The binder covers a surface of a RidA family protein formed by a tyrosine-bearing loop near the N-terminus, a helix, and the loops flanking that helix. All structures and outcomes described here come from computational prediction and assessment of the interface, not from measurement.

Target sequence: MAVQRINPASLEQSPYYSQATLVPPGASMLYIGGQNAVTAAGAWIGLGDEAAQTAQAMKNVMACLEAVGAGVADLVSLEIKVVEGVDLALCQRAASGYLDLNSLPLISVSIVEQLARRGALVEISAVAAVIDPSDAAWLGRGTADDSAML

Starting design, a helical minibinder of 94 residues: SIRENARRYAKNNKFSSAAELRERIEERLAEAPEEARKDVETLLRYAREYEAGEISAEELFMFGGFIFALLAPYEEDYEVAREFINFAGKEILR

Predicted complex (target, then binder):
Amino acid sequence: MAVQRINPASLEQSPYYSQATLVPPGASMLYIGGQNAVTAAGAWIGLGDEAAQTAQAMKNVMACLEAVGAGVADLVSLEIKVVEGVDLALCQRAASGYLDLNSLPLISVSIVEQLARRGALVEISAVAAVIDPSDAAWLGRGTADDSAML
Amino acid sequence: SIRENARRYAKNNKFSSAAELRERIEERLAEAPEEARKDVETLLRYAREYEAGEISAEELFMFGGFIFALLAPYEEDYEVAREFINFAGKEILR
């Protein structure tokens, strides 16, 4: 069972995002905090380069998905904040390389005066529904003899 | 799916080639107001990239869809963006 992409005919249709997503029962919800284009060591990737920062922020989102065995098709929503003055089209193009075009999430884009982390042009947060994680056993790992249940 | 989405637009396509789309955008760009000019230039760049084989029809469709949303206040430029998406949708189904 996968996340359903809901696009009512009564609303404006979009090539770029889904209007709503419906998560099936039993999914674990993964909330991914705002990602900036920094490495684990705190070094910037792409200072002054909104496309490079967007790509790196999406890679950081991917790392969070991978940590629970999820992929881009499990994305429910993306929230993209950019600072005033960046080229939105360049950011969108960079982010699109990390999306599944047949399983598009909700996408919200906001332009802000600045982001809290100095040097940030882009910040991306996300929600995913983990329906069939690669480590599904972790949900049952704390229960004795789970395999013996009938 | 992207193909189901594309069908909604493809039925309204007016162009037989990427060159016709590009020429339409070039014509609009000459008269675009300053506030819309960057976005119309972006559509032109995507049309040229598609014509050159540098991006797929799916990319053309998705990239144009984003620009389409930005042009809503500018009626004539919004219409060109709609025509762009209609063409891209047709190309996906080809």

Initially, the binder's fourth helix sets Phe61, Met62, Phe63 and Phe66 against the target's Pro15, Tyr16 and neighboring helix. Its first helix reaches target Gln13, Ser14, Leu101 and Asn102, and its third offers Glu49 to target Arg93. This design serves as the first lead.

The variant combining Glu49 to Ile and Met62 to Phe is predicted to be a weaker binder than the current lead. Ile49 still touches target Arg93 but cannot make the glutamate's salt bridge. Phe62 retains the methionine's contacts with target Tyr16, Ser96 and Leu101 and adds Leu104 and Ile107. The lost charge pair or the bulkier ring may be responsible, and neither replacement is kept.

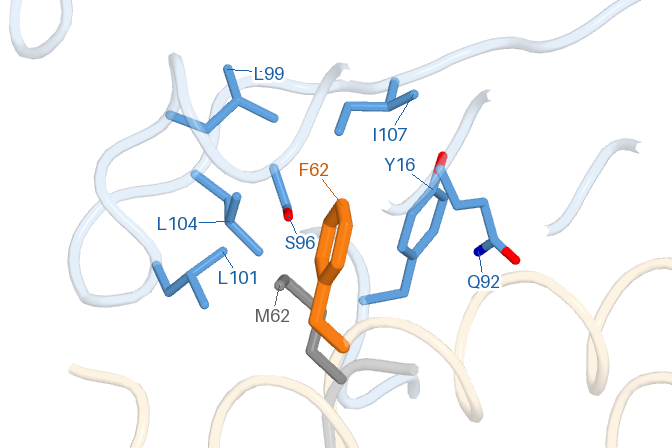
Met62 to Phe near target Tyr16, Ser96, Leu101 and Leu104, with the old side chain gray, the new one orange and target residues blue. These views use one predicted model apiece and draw its polar contacts as dashes; a bond that most other predictions lack is treated as absent in the text.

Taken together, Tyr46 to Gln, Phe61 to Val and Met62 to Leu appear to strongly disfavor binding in the prediction. In the lead, Tyr46 grazes the target helix, Phe61 rests on target Pro15, and Met62 lies against target Tyr16, Ser96 and Leu101. The variant cannot be placed reliably, so its contacts are unknown, and it is dropped.

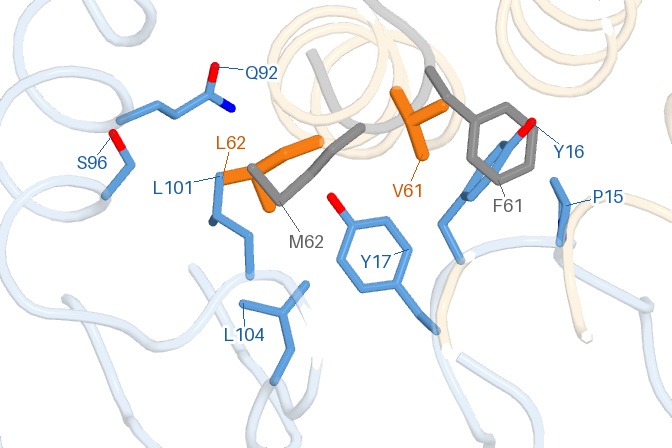
Met62 to Leu and Phe61 to Val near target Pro15, Tyr16, Ser96 and Leu101.

With Ile2 to Val and Glu58 to Gln, the binder is predicted to hold the target about as tightly. Val2 preserves the contact with target Leu101 and the backbone hydrogen bond to Asn102, while Gln58 meets Leu101 more fully than the glutamate does. These conservative replacements bring no clear advantage, and the lead stands.

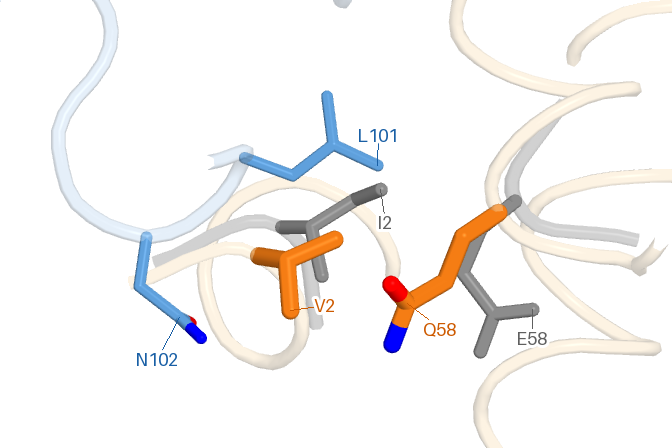
Ile2 to Val and Glu58 to Gln beside target Leu101 and Asn102.

The computed effect of Ile2 to Leu and Ala69 to His on binding is positive. Leu2 makes the same contacts as isoleucine with target Leu101 and Asn102. On the fourth helix, His69 just reaches target Tyr16 and Tyr17, where alanine has no consistent partner. These small differences do not clearly explain the gain. Both replacements enter the lead.

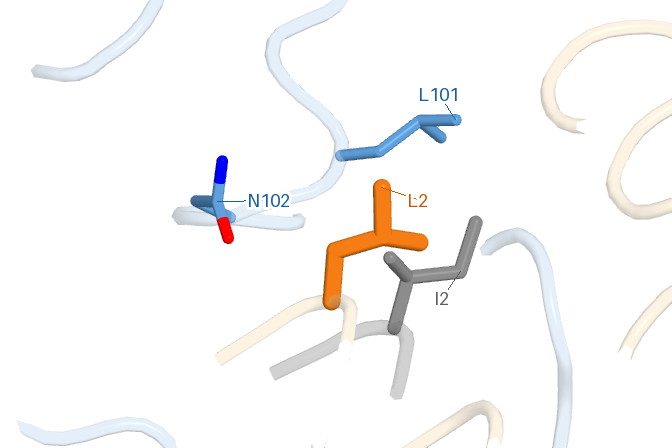
Ile2 to Leu beside target Leu101 and Asn102.

For Tyr9 to Leu and Lys38 to Arg, binding is expected to fall. Tyr9 hydrogen-bonds to the backbone of target Gln13 and Ser14 and touches Pro15, whereas Leu9 only leans on Gln13. The bond from binder Asn5 to Ser14 also disappears. Since Arg38 preserves the salt bridge to target Asp87, poorer coverage of the loop is the likelier cause. The lead is unchanged.

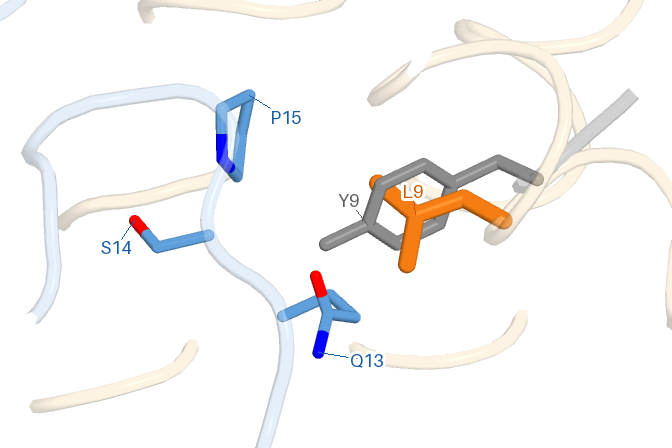
Tyr9 to Leu beside target Gln13, Ser14 and Pro15.

The variant with Tyr9 to Phe and Met62 to Gln is modelled as a stronger binder than the current lead. Phe9 gives up the tyrosine's hydrogen bonds but lies along target Gln13, Ser14 and Pro15, suggesting that the ring matters more than the hydroxyl. Gln62, flexible like methionine but polar, stays against target Ser96 and Leu101 while leaving Tyr16. Binder His69 gains a hydrogen bond to target Ser14. Both replacements carry forward, their separate contributions unresolved.

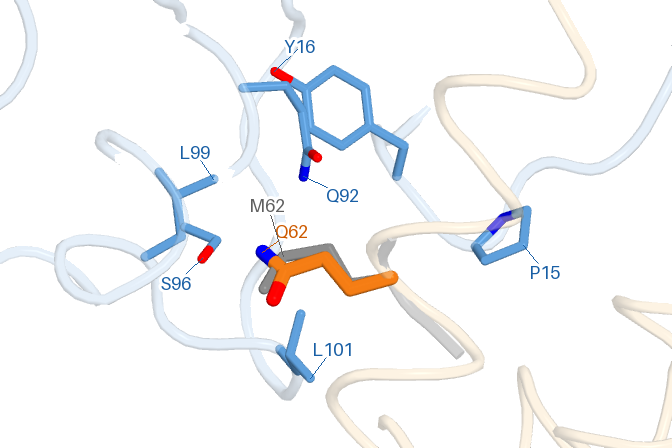
Met62 to Gln among target Tyr16, Gln92, Ser96 and Leu101.

As a group, Gln62 to Phe, Gly65 to Ser and His69 to Met are predicted to disfavor binding heavily. Phe62 adds contacts with target Tyr16, Gln92 and Leu104, and Ser65 presses on Pro15 and Tyr16, which glycine only brushes. Met69 loses the hydrogen bond to target Ser14. The binder's first helix also loses hydrogen bonds to target Ser14 and Asn102, so added bulk may disturb how the binder sits. None is retained.

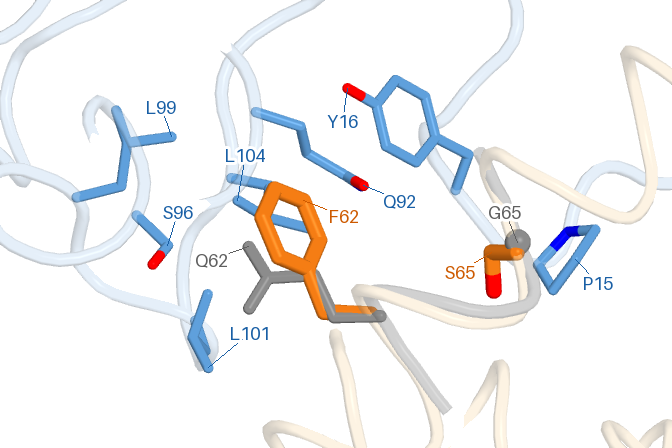
Gln62 to Phe and Gly65 to Ser near target Pro15, Tyr16, Gln92 and Leu101.

With Arg8 to Phe, Tyr78 to Ser and Gly89 to Ala, the binder is expected to bind more tightly. Phe8 takes over the arginine's contact with target Gln13. Ser78 forfeits the tyrosine's hydrogen bond to target Glu12, while binder His69 switches its bonding from target Ser14 to Glu12 and Tyr16. Binder Ala89, like the glycine, has no lasting target contact but may stabilize the fifth helix. All three join the lead.

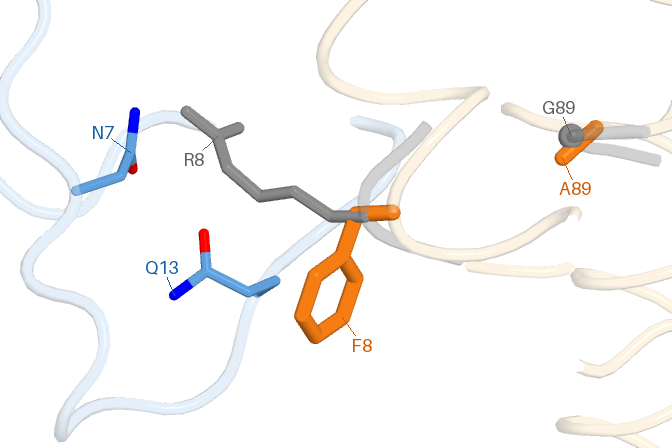
Arg8 to Phe and Gly89 to Ala, shown with target Asn7 and Gln13.

The effect of Asn5 to His and His69 to Gly on predicted binding is negative. His5 only skims target Ser14, whose backbone the asparagine hydrogen-bonds. Gly69 surrenders the bonds to target Glu12 and Tyr16 and the packing against Tyr16 and Tyr17. Either loss could loosen the hold on this loop, and the lead stays.

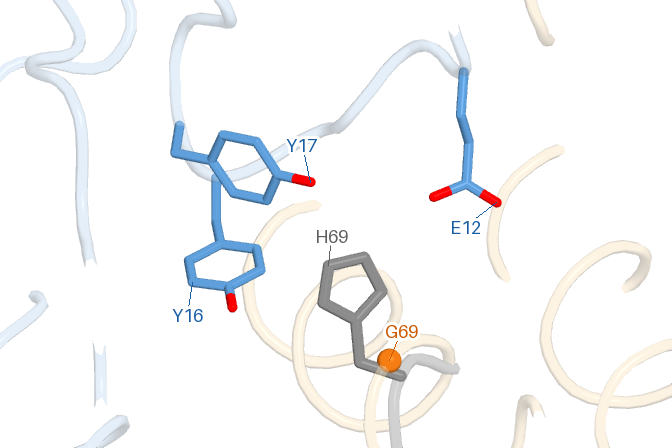
His69 to Gly beside target Glu12, Tyr16 and Tyr17.

For Leu2 to Ile, Ala36 to Asp and Gln62 to Phe, the model expects binding to fall sharply. Ile2 lacks the leucine's backbone hydrogen bond to target Asn102, and position 36 has no stable contact either way. Phe62 again extends to target Gln92 and Leu104, while binder His69 loses its bond to target Glu12. The ring may gain contacts at the expense of others. The variant is set aside.

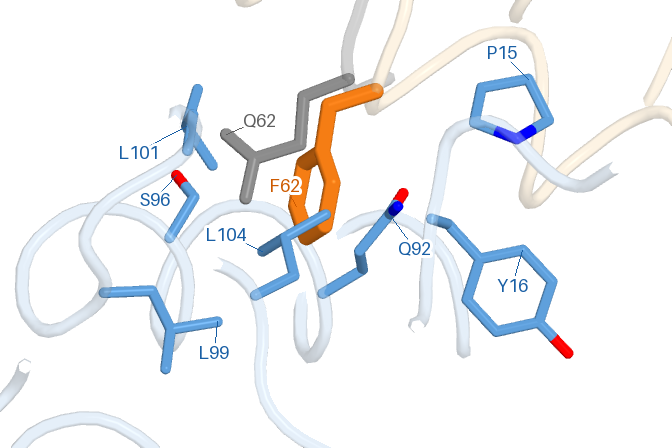
Gln62 to Phe among target Tyr16, Gln92, Ser96, Leu101 and Leu104.

The variant carrying Phe8 to Arg, Glu58 to Met and Gln62 to Phe is computed to be a much weaker binder than the current lead, which remains. Arg8 still meets target Gln13, but Met58 makes less contact with Leu101 than the glutamate does. Phe62 spreads to target Gln92, Leu99 and Leu104, while binder Leu2 and His69 lose their hydrogen bonds. This again suggests a poor fit for a rigid ring at 62, although no variant isolates it.

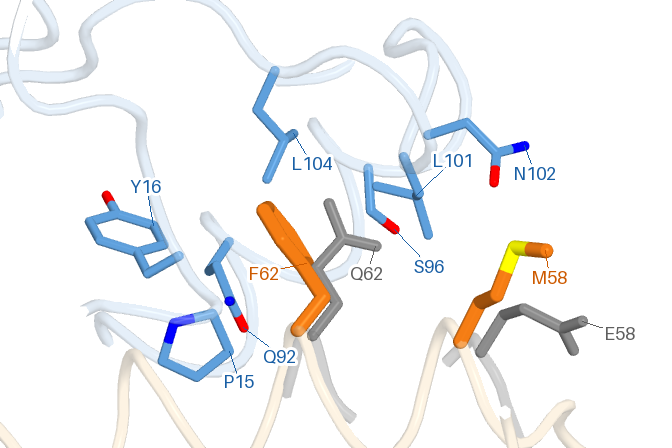
Gln62 to Phe and Glu58 to Met near target Tyr16, Leu101, Asn102 and Leu104.

In combination, Glu49 to Thr and Phe66 to Met appear to greatly disfavor modelled binding. Threonine cannot form the salt bridge to target Arg93, and methionine lacks the flat ring that spans target Tyr16, Leu88, Ala89 and Gln92. Either could matter, but the prediction yields no dependable arrangement of the complex. Neither is kept.

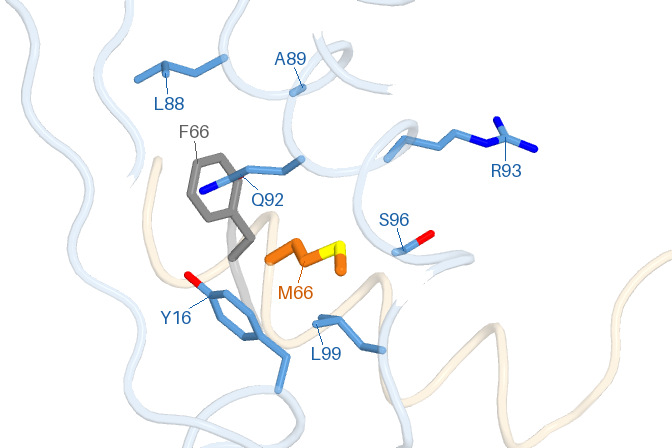
Phe66 to Met among target Tyr16, Leu88, Ala89 and Gln92.

With Tyr46 to Gln and Gly65 to Phe, the binder is predicted to bind far less tightly. In the lead, Tyr46 rests against target Arg93 and Gly65 sits close to Pro15 and Tyr16. A large ring at 65 plausibly obstructs that approach, though the variant's position on the target is uncertain. The lead is retained.

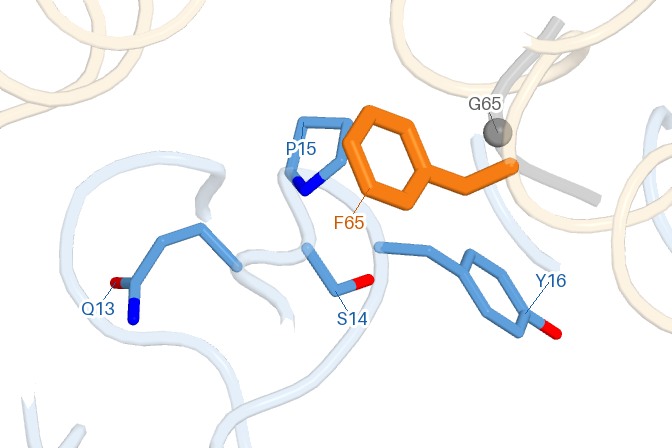
Gly65 to Phe beside target Gln13, Ser14, Pro15 and Tyr16.

The expected effect of Phe9 to Tyr and Gly65 to Ala on binding is strongly negative. Tyr9 regains a hydrogen bond to the backbone of target Gln13 but loses the packing along Gln13 to Pro15. Ala65 bears more directly on target Pro15 and Tyr16, while binder Phe8, Gln62 and Ile85 each lose contact with part of the site. Even a methyl group may crowd the loop, and the variant is discarded.

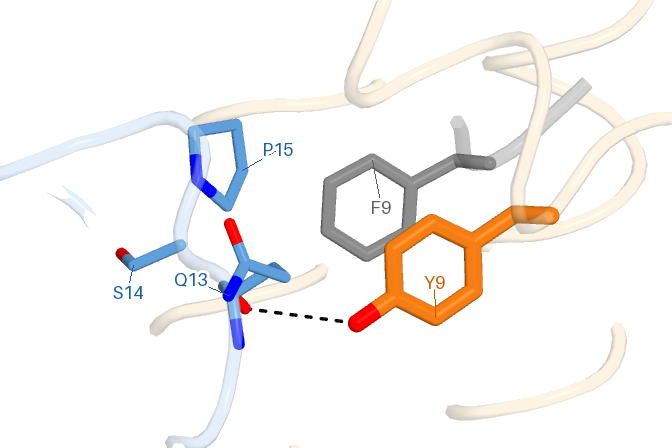
Phe9 to Tyr beside target Gln13, Ser14 and Pro15.

For Phe9 to Asn and Phe66 to Arg, binding is predicted to drop steeply. Asn9 removes the ring covering target Gln13 to Pro15, and Arg66 introduces a charge where phenylalanine meets target Tyr16 and Leu88. Lost hydrophobic packing is a reasonable inference, but no trustworthy binding geometry emerges to confirm it. Neither replacement is adopted.

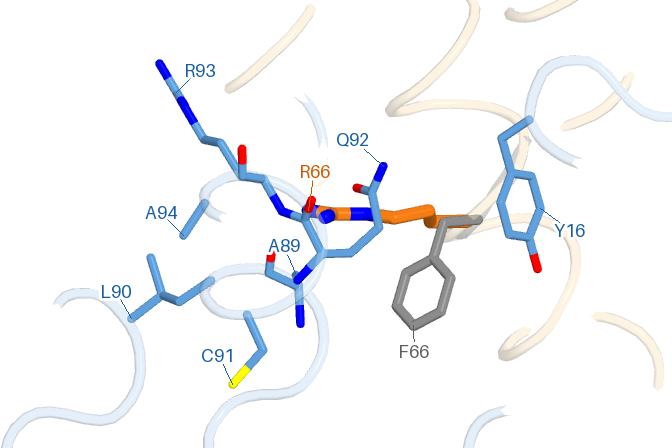
Phe66 to Arg, with the variant overlaid on the earlier design's pose, near target Tyr16, Ala89, Gln92 and Arg93.

The best design overall carries Ile2 to Leu, Arg8 to Phe, Tyr9 to Phe, Met62 to Gln, Ala69 to His, Tyr78 to Ser and Gly89 to Ala. It is predicted to bind far better than the start, with a confidently modelled interface.

Final sequence: SLRENARFFAKNNKFSSAAELRERIEERLAEAPEEARKDVETLLRYAREYEAGEISAEELFQFGGFIFHLLAPYEEDSEVAREFINFAAKEILR

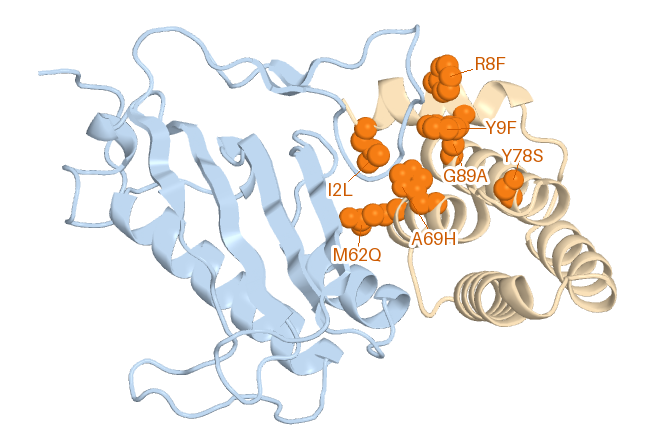
The final complex, with the target pale blue, the binder pale orange and side chains that differ from the start as orange spheres.

The predictions favor aromatic coverage of the target's N-terminal loop by binder Phe8, Phe9 and Phe61, with Phe66 bridging target Tyr16 and the helix. Polar anchors surround these rings: binder Asn5 bonds to target Ser14, His69 to target Glu12 and Tyr16, and Lys38 and Glu49 pair with target Asp87 and Arg93. Near target Leu101, the favored design has an aliphatic residue at binder position 2 and a flexible, unbranched glutamine at 62. Because replacements come in groups, these individual preferences remain inferences. Designs fare worse when they put phenylalanine at 62, add a side chain at 65, remove the rings at 9, 46, 61 or 66, or give up Glu49 or His69, even where new contacts appear.